# Nanobody substitutions at a helical surface of a PII-like protein

The nanobody covers two helical stretches and their neighboring loops on a PII-like signaling protein from Paraburkholderia. The surface mixes aliphatic side chains with glutamates, a few basic residues and a histidine-bearing loop. Every structure here, and every gain, loss or neutral effect, is a computational estimate rather than a measurement.

Target sequence: MMKGYQLTFYTEQNKRHGHQTVVECLLSIAKVVGIHGATVVAAAEGVGHAGARHAARFFELADQPFQVIFAVTEGEAEALLEAVRAGNVPVFYTRCPIEFGLLGEHADTKHPVRR

Starting nanobody: QWQLVESGGGLVQAGGSLRLSCTASGFTFSSYAMGWYRQTAGNEREWVAWIFTEGKSYYADSVKGRFTISRDNAKNTVYLQMNSLKPEDTAVYYCAADNFGTDSGEEIQYWGQGTPVTVSS

A model of the two together, with the target as the first chain:
């Protein structure tokens, strides 16, 4: 069991930063920082108020909300946030304290990273 | 054209200290984040520390409180001061540079060749 943070970045499927989508930028930066494992979640379409909100939802099919989620240690979280800032990636995020780890027999123990 | 050259590795007893240096040339040093990674045989390279252009530094949890990264832009040099060394710190240590530009790939832009560190018990 490890302690750290869940970092969640909120963006949209087609939102761009330079030649990449924001999702692609976040994944690339995380890999460079040395963070393994991310989950990309596409949110379902929103349910609107009858009439006005339903009409607003039709144009959102091309710009679905996306979340990019990391479970990281404190050091990793701080480094990732600074790297995203250094890359000038405009993105909303949340940071929640968590405990995390792998369950099951022989969870990544063949060549353990030393602490 | 570019170059990162590490030095300062060697053999040290547990509890001891070493200071690694990495001297850069062929790029604008002050525009790059500088970092240290380490690798043991049969394993992937592990992030150790980053120092960004604004001077803020960040550490992997396994070294926090024992290692200090610093930079001297006038000398184009990044340092890793390693204190309270443990046998598990034994690795080849690599200097790294990256500016985190949006068009760079998923790989660190510049790597050094590595300097071995052995911590005996």
């Amino acid at each position: 069991m490890m302690k750290g943070y869940q970092l969640t970045f909120y963006t949209e499927q087609n939102k761009r930063h330079g030649h990449q989508t924001v999702v692609e930028c976040l994944l690339s930066i995380a890999k460079v920082v040395g963070i393994h494992g991310a989950t990309v979640v596409a949110a379902a379409e929103g349910v609107g108020h009858a009439g006005a909100r339903h009409a607003a939802r039709f144009f959102e099919l091309a710009d679905q909300p996306f979340q990019v989620i990391f479970a990281v240690t404190e050091g990793e979280a701080e480094a990732l946030l600074e790297a995203v800032r250094a890359g000038n990636v405009p993105v909303f995020y949340t940071r929640c304290p968590i405990e995390f780890g792998l369950l099951g027999e022989h969870a990544d123990t063949k060549h353990p990273v030393r602490r | 054209q570019w170059q990162l050259v590490e030095s300062g590795g060697g053999l040290v007893q547990a509890g001891g200290s070493l200071r690694l240096s990495c001297t850069a040339s062929g790029f604008t040093f002050s525009s790059y984040a500088m970092g240290w990674y380490r690798q043991t045989a049969g394993n992937e390279r592990e992030w150790v520390a980053w120092i960004f252009t604004e001077g803020k530094s960040y550490y992997a949890d396994s070294v926090k409180g024992r290692f200090t990264i610093s930079r001297d832009n006038a000398k184009n040099t990044v340092y890793l001061q390693m204190n309270s060394l443990k046998p598990e710190d034994t690795a080849v240590y690599y200097c790294a540079a990256d500016n985190f530009g949006t068009d760079s790939g998923e790989e660190i832009q510049y790597w050094g060749q590595g300097t071995p560190v052995t911590v005996s018990s």

Numbering is sequential along each chain and follows no antibody scheme. Substitutions are always in the binder, and each trial is built on and compared with the reference, the best design so far.

Trial 1. Y58R with I108V is expected to reduce affinity greatly. In the starting design, CDR2 residue Y58 lies against target E78, A79 and E82, while CDR3 residue I108 only grazes target V32. The variant has no reliable placement. Losing the ring may cost more than arginine can recover from the nearby glutamates, although the two substitutions are not separated.

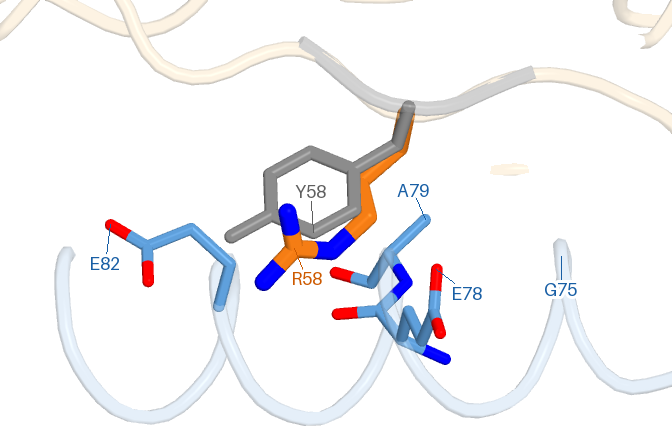
Y58R laid onto the reference pose near target E78, A79 and E82, with the old side chain gray, the new one orange and target residues blue. These views use one predicted model apiece and draw its polar contacts as dashes; the text counts only contacts that most of the models share.

Trial 2. F52N is predicted to destabilize the complex severely. F52, in CDR2, rests on target E82, A83 and A86, and without it no clear binding geometry emerges. A short polar amide is probably a poor cover for two alanine methyl groups.

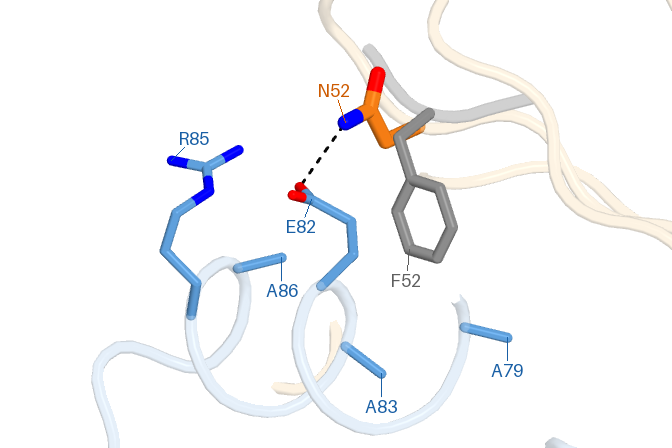
F52N beside target E82, A83 and A86.

Trial 3. F52Y with F100W is computed to be highly unfavorable. F52 covers the target helix around A83, and F100, in CDR3, meets target V32, V33 and A83. Both replacements stay aromatic but add bulk and a polar group, which these nonpolar sites may not accommodate. The variant's position is uncertain.

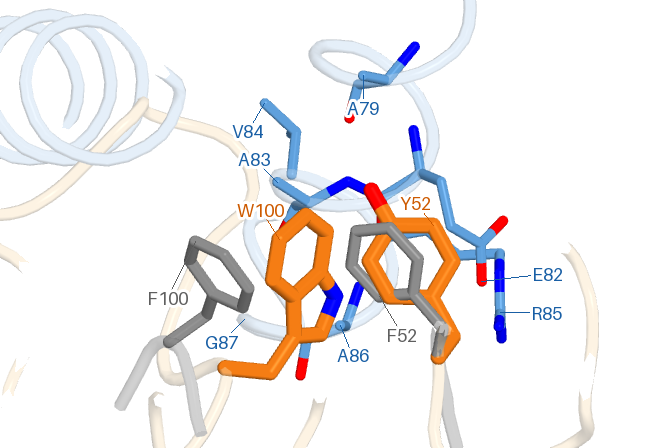
F52Y and F100W laid onto the reference pose near target E82, A83, A86 and G87.

Trial 4. With D103P and E107P, predicted affinity decreases. In the reference CDR3, D103 lies against target H19 and E107 brushes target V32. Two prolines could restrict the loop's shape, but there is no dependable model of the variant complex to confirm this.

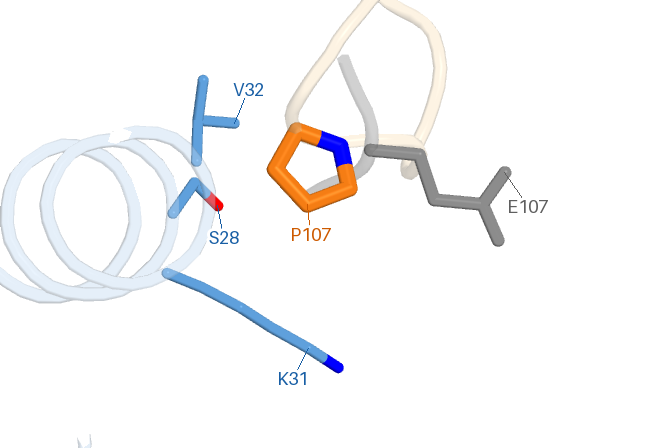
E107P laid onto the reference pose near target S28, K31 and V32.

Trial 5. F100S with E106D is expected to reduce affinity sharply. Serine removes the ring that meets target V32, V33 and A83, while aspartate shortens the side chain that forms a salt bridge with target K31. Either loss could explain why the variant finds no convincing fit.

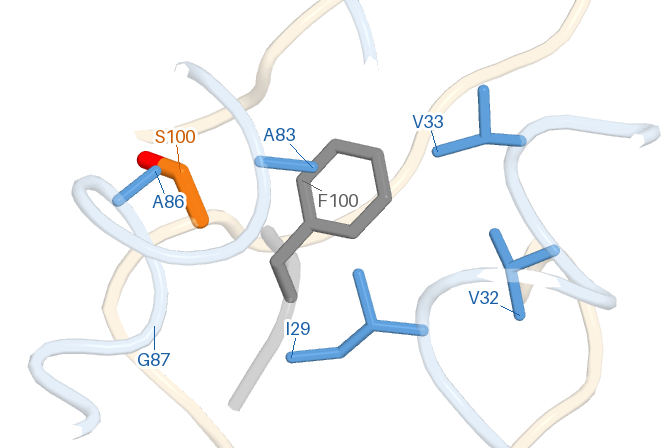
F100S laid onto the reference pose near target I29, V32, V33 and A83.

Trial 6. E54K with T102A leaves predicted affinity about the same, and neither is kept. CDR2 residue E54 sits near the like charge of target E82, but lysine makes no lasting contact in its place. T102 rests on target H17, whereas alanine skims target A86, G87 and N88. The binder shifts, gaining hydrogen bonds from Y58 to target E82 and from E107 to target S28, while D61 leaves target T73. These changes may cancel.

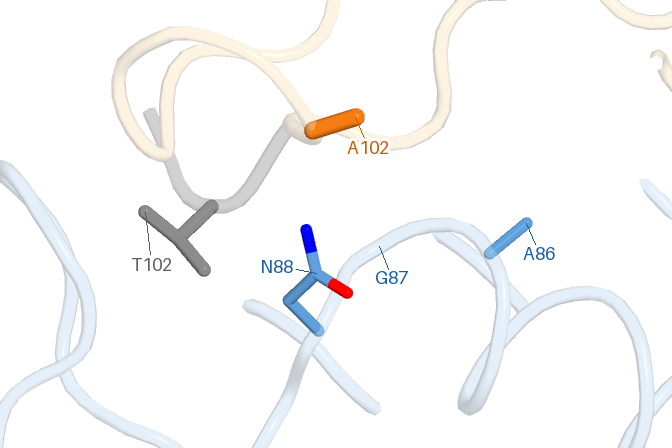
T102A near target A86, G87 and N88, with the old binder laid onto the new pose.

Trial 7. D98A is predicted to stabilize the complex, and this variant becomes the reference. CDR3 residue D98 presses against target V32, while alanine has no steady partner. Removing a carboxylate from beside a nonpolar side chain plausibly lowers the cost of shedding water. Elsewhere, binder W50 reaches target V32, and binder D103 and E107 gain hydrogen bonds to the target's H19 backbone and S28, respectively, although T102 leaves target H17.

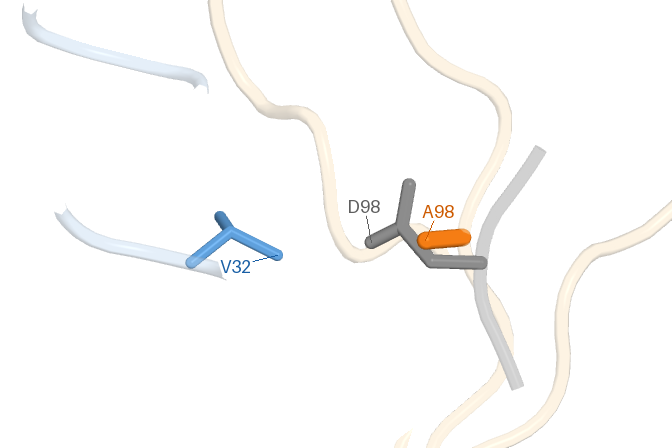
D98A beside target V32.

Trial 8. Together, F52V, E54W and Y58H are computed to be strongly unfavorable. They shrink both side chains that cover the target helix from E78 to A86, and remove a salt bridge that E54 makes with target R85 in this reference. Poorer coverage is a plausible cause, though the variant cannot be placed reliably.

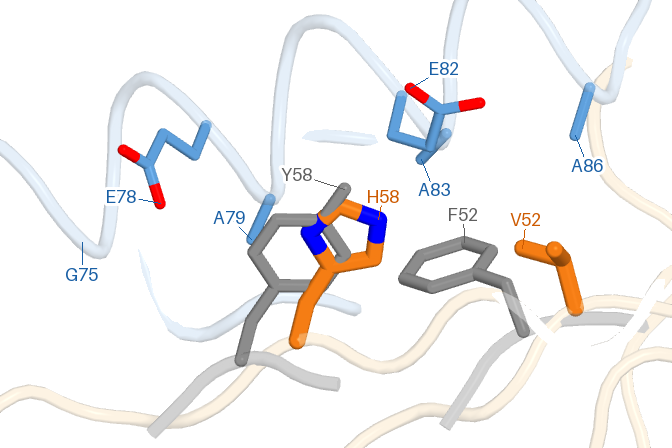
F52V and Y58H beside target E78, A79, E82, A83 and A86.

Trial 9. Predicted affinity decreases steeply with Y58G, F100M and G105Y. Y58 loses its whole side chain, and a flexible thioether replaces the ring lying among target I29, V32, V33 and A83. G105, whose backbone hydrogen-bonds to target S28, acquires bulk. No trustworthy geometry remains to show which matters most.

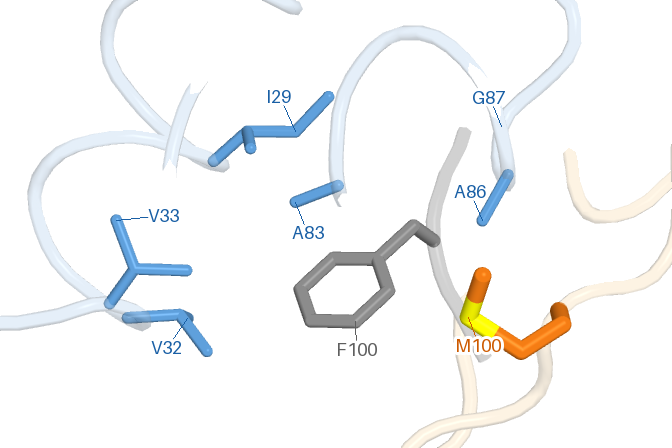
F100M laid onto the reference pose near target I29, V32, V33 and A83.

Trial 10. F100I, G101D and E107A are computed to be roughly neutral, so the reference stands. Isoleucine keeps target I29 and A83, trading V32 and V33 for G87, and D101 is as peripheral as the glycine was. A107 retains target V32 but loses the hydrogen bond to S28. New bonds from binder Y37, E106 and Q109 to target V33, Q20 and V32 may compensate.

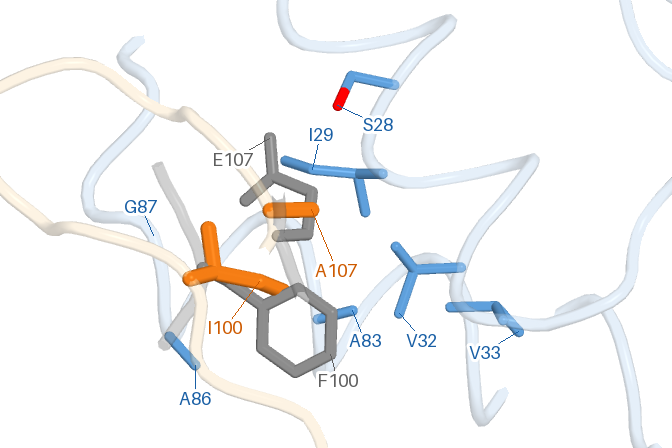
F100I and E107A among target S28, I29, V32, A83 and G87.

Trial 11. F100W with G101R is predicted to destabilize the complex. Tryptophan keeps target I29, V32 and A83 but loses V33, and arginine only brushes target A86 and N88. The hydrogen bonds from binder D103 and E107 to target H19 and S28 disappear, suggesting that the added bulk disturbs the rest of CDR3.

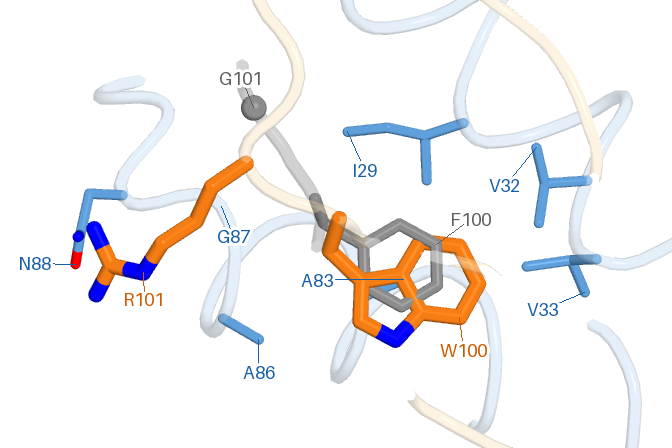
F100W and G101R near target I29, V32, A83, A86 and N88.

Trial 12. G105S, E107Y and I108Y are expected to enhance affinity, and all are carried forward. The backbone hydrogen bond at binder position 105 moves from target S28 to Q20. Y107 gives up glutamate's bond to S28 but lies against target S28 and I29, where a ring may suit better than a charge. Y108 loses isoleucine's contact with target V32. Framework residue Y37 also gains bonds to the target backbone at V33 and G34, so the source of the benefit is unresolved.

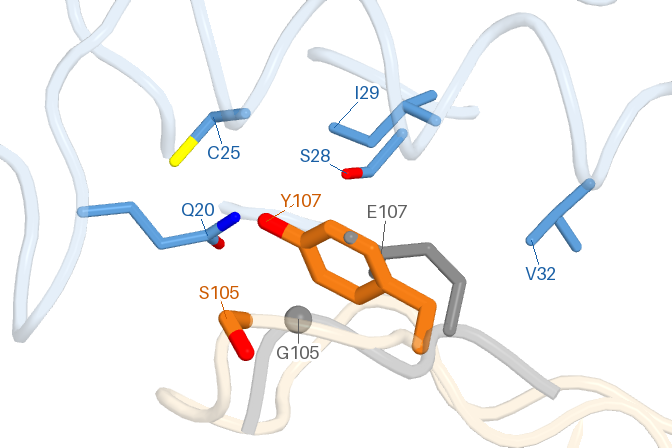
G105S and E107Y beside target Q20, C25, S28 and I29.

Trial 13. With F52L, predicted affinity decreases greatly. Leucine preserves the hydrophobic character facing target E82, A83 and A86, yet the binder has no well-defined placement. Taken with F52N, this suggests that the site needs a broad, flat ring as well as a nonpolar surface.

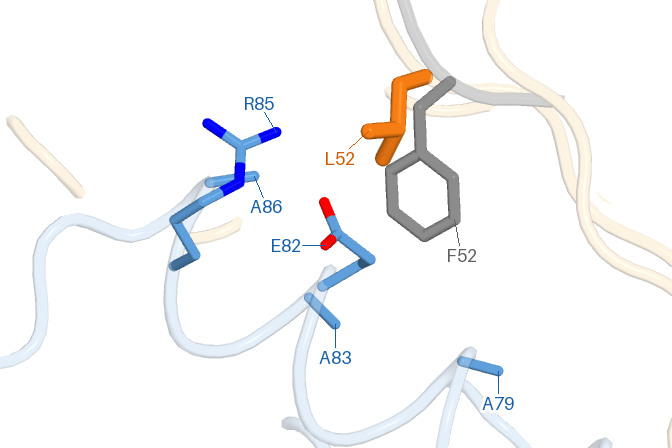
F52L beside target E82, A83 and A86.

Trial 14. Y58D with Y59V is computed to be very unfavorable. Y58 now hydrogen-bonds to target E82 as well as covering E78 and A79, while Y59 scarcely reaches target G75. Aspartate would remove the ring and put a negative charge near two glutamates, a likely reason why no clear fit is found.

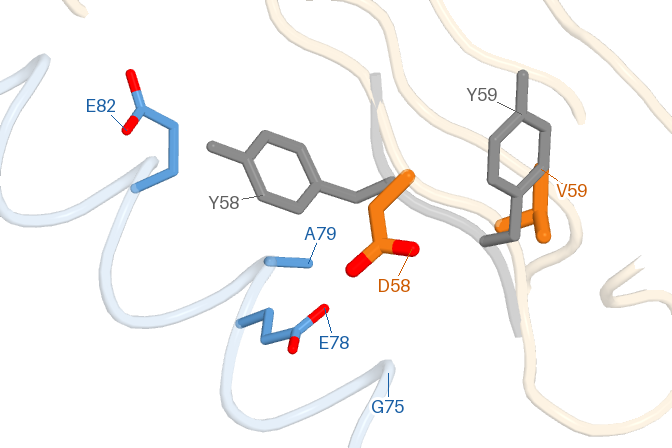
Y58D and Y59V laid onto the reference pose near target G75, E78, A79 and E82.

Trial 15. With E54T and S105G, predicted affinity increases, and both enter the reference. Threonine lightly touches target E82 and R85, presumably relieving the repulsion between E54 and target E82. The restored glycine loses serine's backbone bond to target Q20, but its flexibility may help CDR3 settle, since binder F100 and S104 gain backbone-to-backbone hydrogen bonds with target G87 and H19. Neither substitution is tested alone.

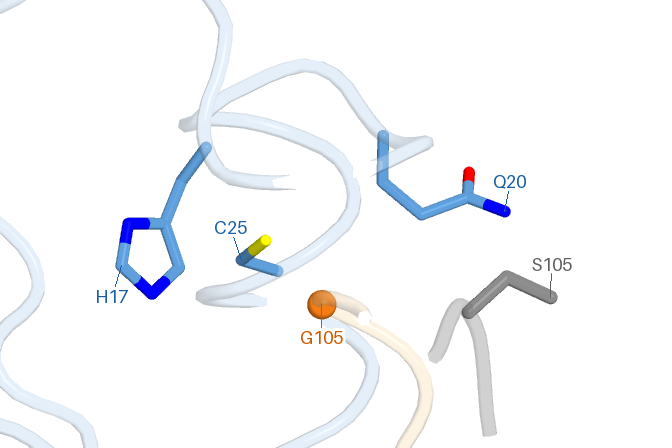
S105G near target H17, Q20 and C25, with the old binder laid onto the new pose.

Trial 16. Y107Q is expected to leave affinity essentially unchanged, and tyrosine stays. Y107 lies on target C25 and I29, with a backbone hydrogen bond to S28. Glutamine keeps I29 and bonds to target Q20 and S28, while binder F100 loses its bond to target G87. Polar contacts and ring packing appear to be comparable options here.

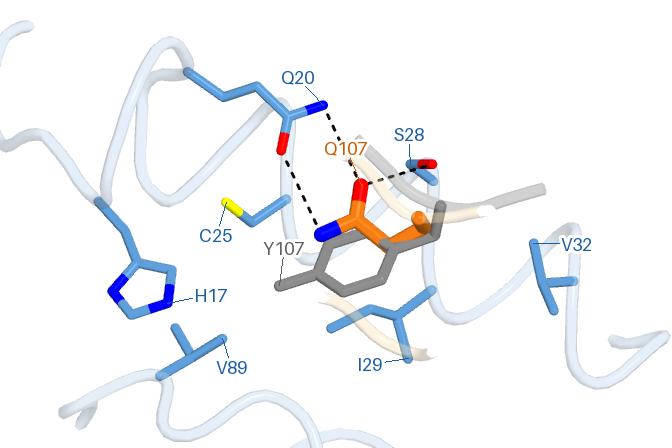
Y107Q among target Q20, C25, S28 and I29.

Trial 17. K56Y, F100Y and S104R are predicted to destabilize the complex greatly. K56 only grazes target E82, whereas F100 occupies the nonpolar patch and S104 pairs with the backbone of target H19. Burying a hydroxyl at position 100 could be costly, but the variant's geometry is unresolved and the other substitutions may contribute.

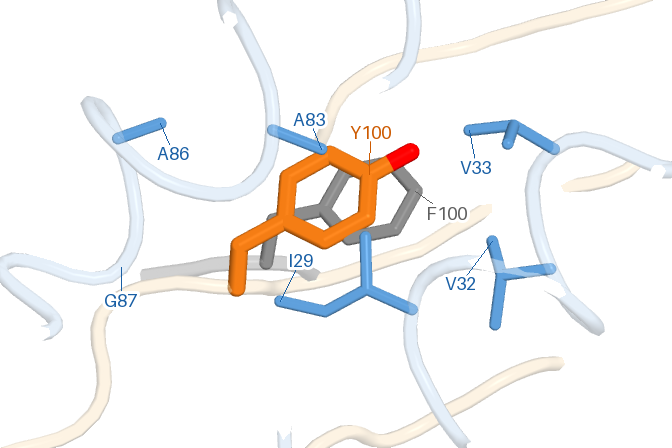
F100Y beside target I29, V32, V33 and A83.

The best design overall is that of trial 15. It differs from the start by E54T, D98A, E107Y and I108Y, with much higher predicted affinity and a confidently modeled interface.

Final nanobody: QWQLVESGGGLVQAGGSLRLSCTASGFTFSSYAMGWYRQTAGNEREWVAWIFTTGKSYYADSVKGRFTISRDNAKNTVYLQMNSLKPEDTAVYYCAAANFGTDSGEYYQYWGQGTPVTVSS

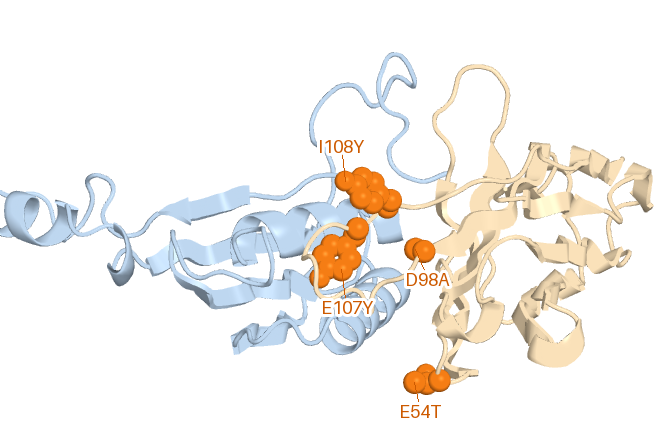
The final complex, with the target pale blue, the binder pale orange and side chains that differ from the start as orange spheres.

The predictions favor aromatic coverage of the target helix around A79 and A83, with phenylalanine at binder position 52 and tyrosine at 58, beside framework W47. The evidence is clearest at 52, where single substitutions isolate the effect. Position 100 suits a nonpolar side chain reaching both helices: phenylalanine is retained, and isoleucine is tolerated in one combination. Binder Y37 and W50 hydrogen-bond to the target backbone around V33, while CDR3 meets target H19, Q20 and S28, with tyrosine or glutamine serving at 107.

The predictions also favor alanine over aspartate at 98 and, as a pair, neutral threonine at 54 with glycine at 105. They disfavor variants that shrink or charge the side chain at 58, remove the ring at 52, bring polarity or extra bulk to 100, or place prolines at both 103 and 107, although most of these warnings rest on combined substitutions.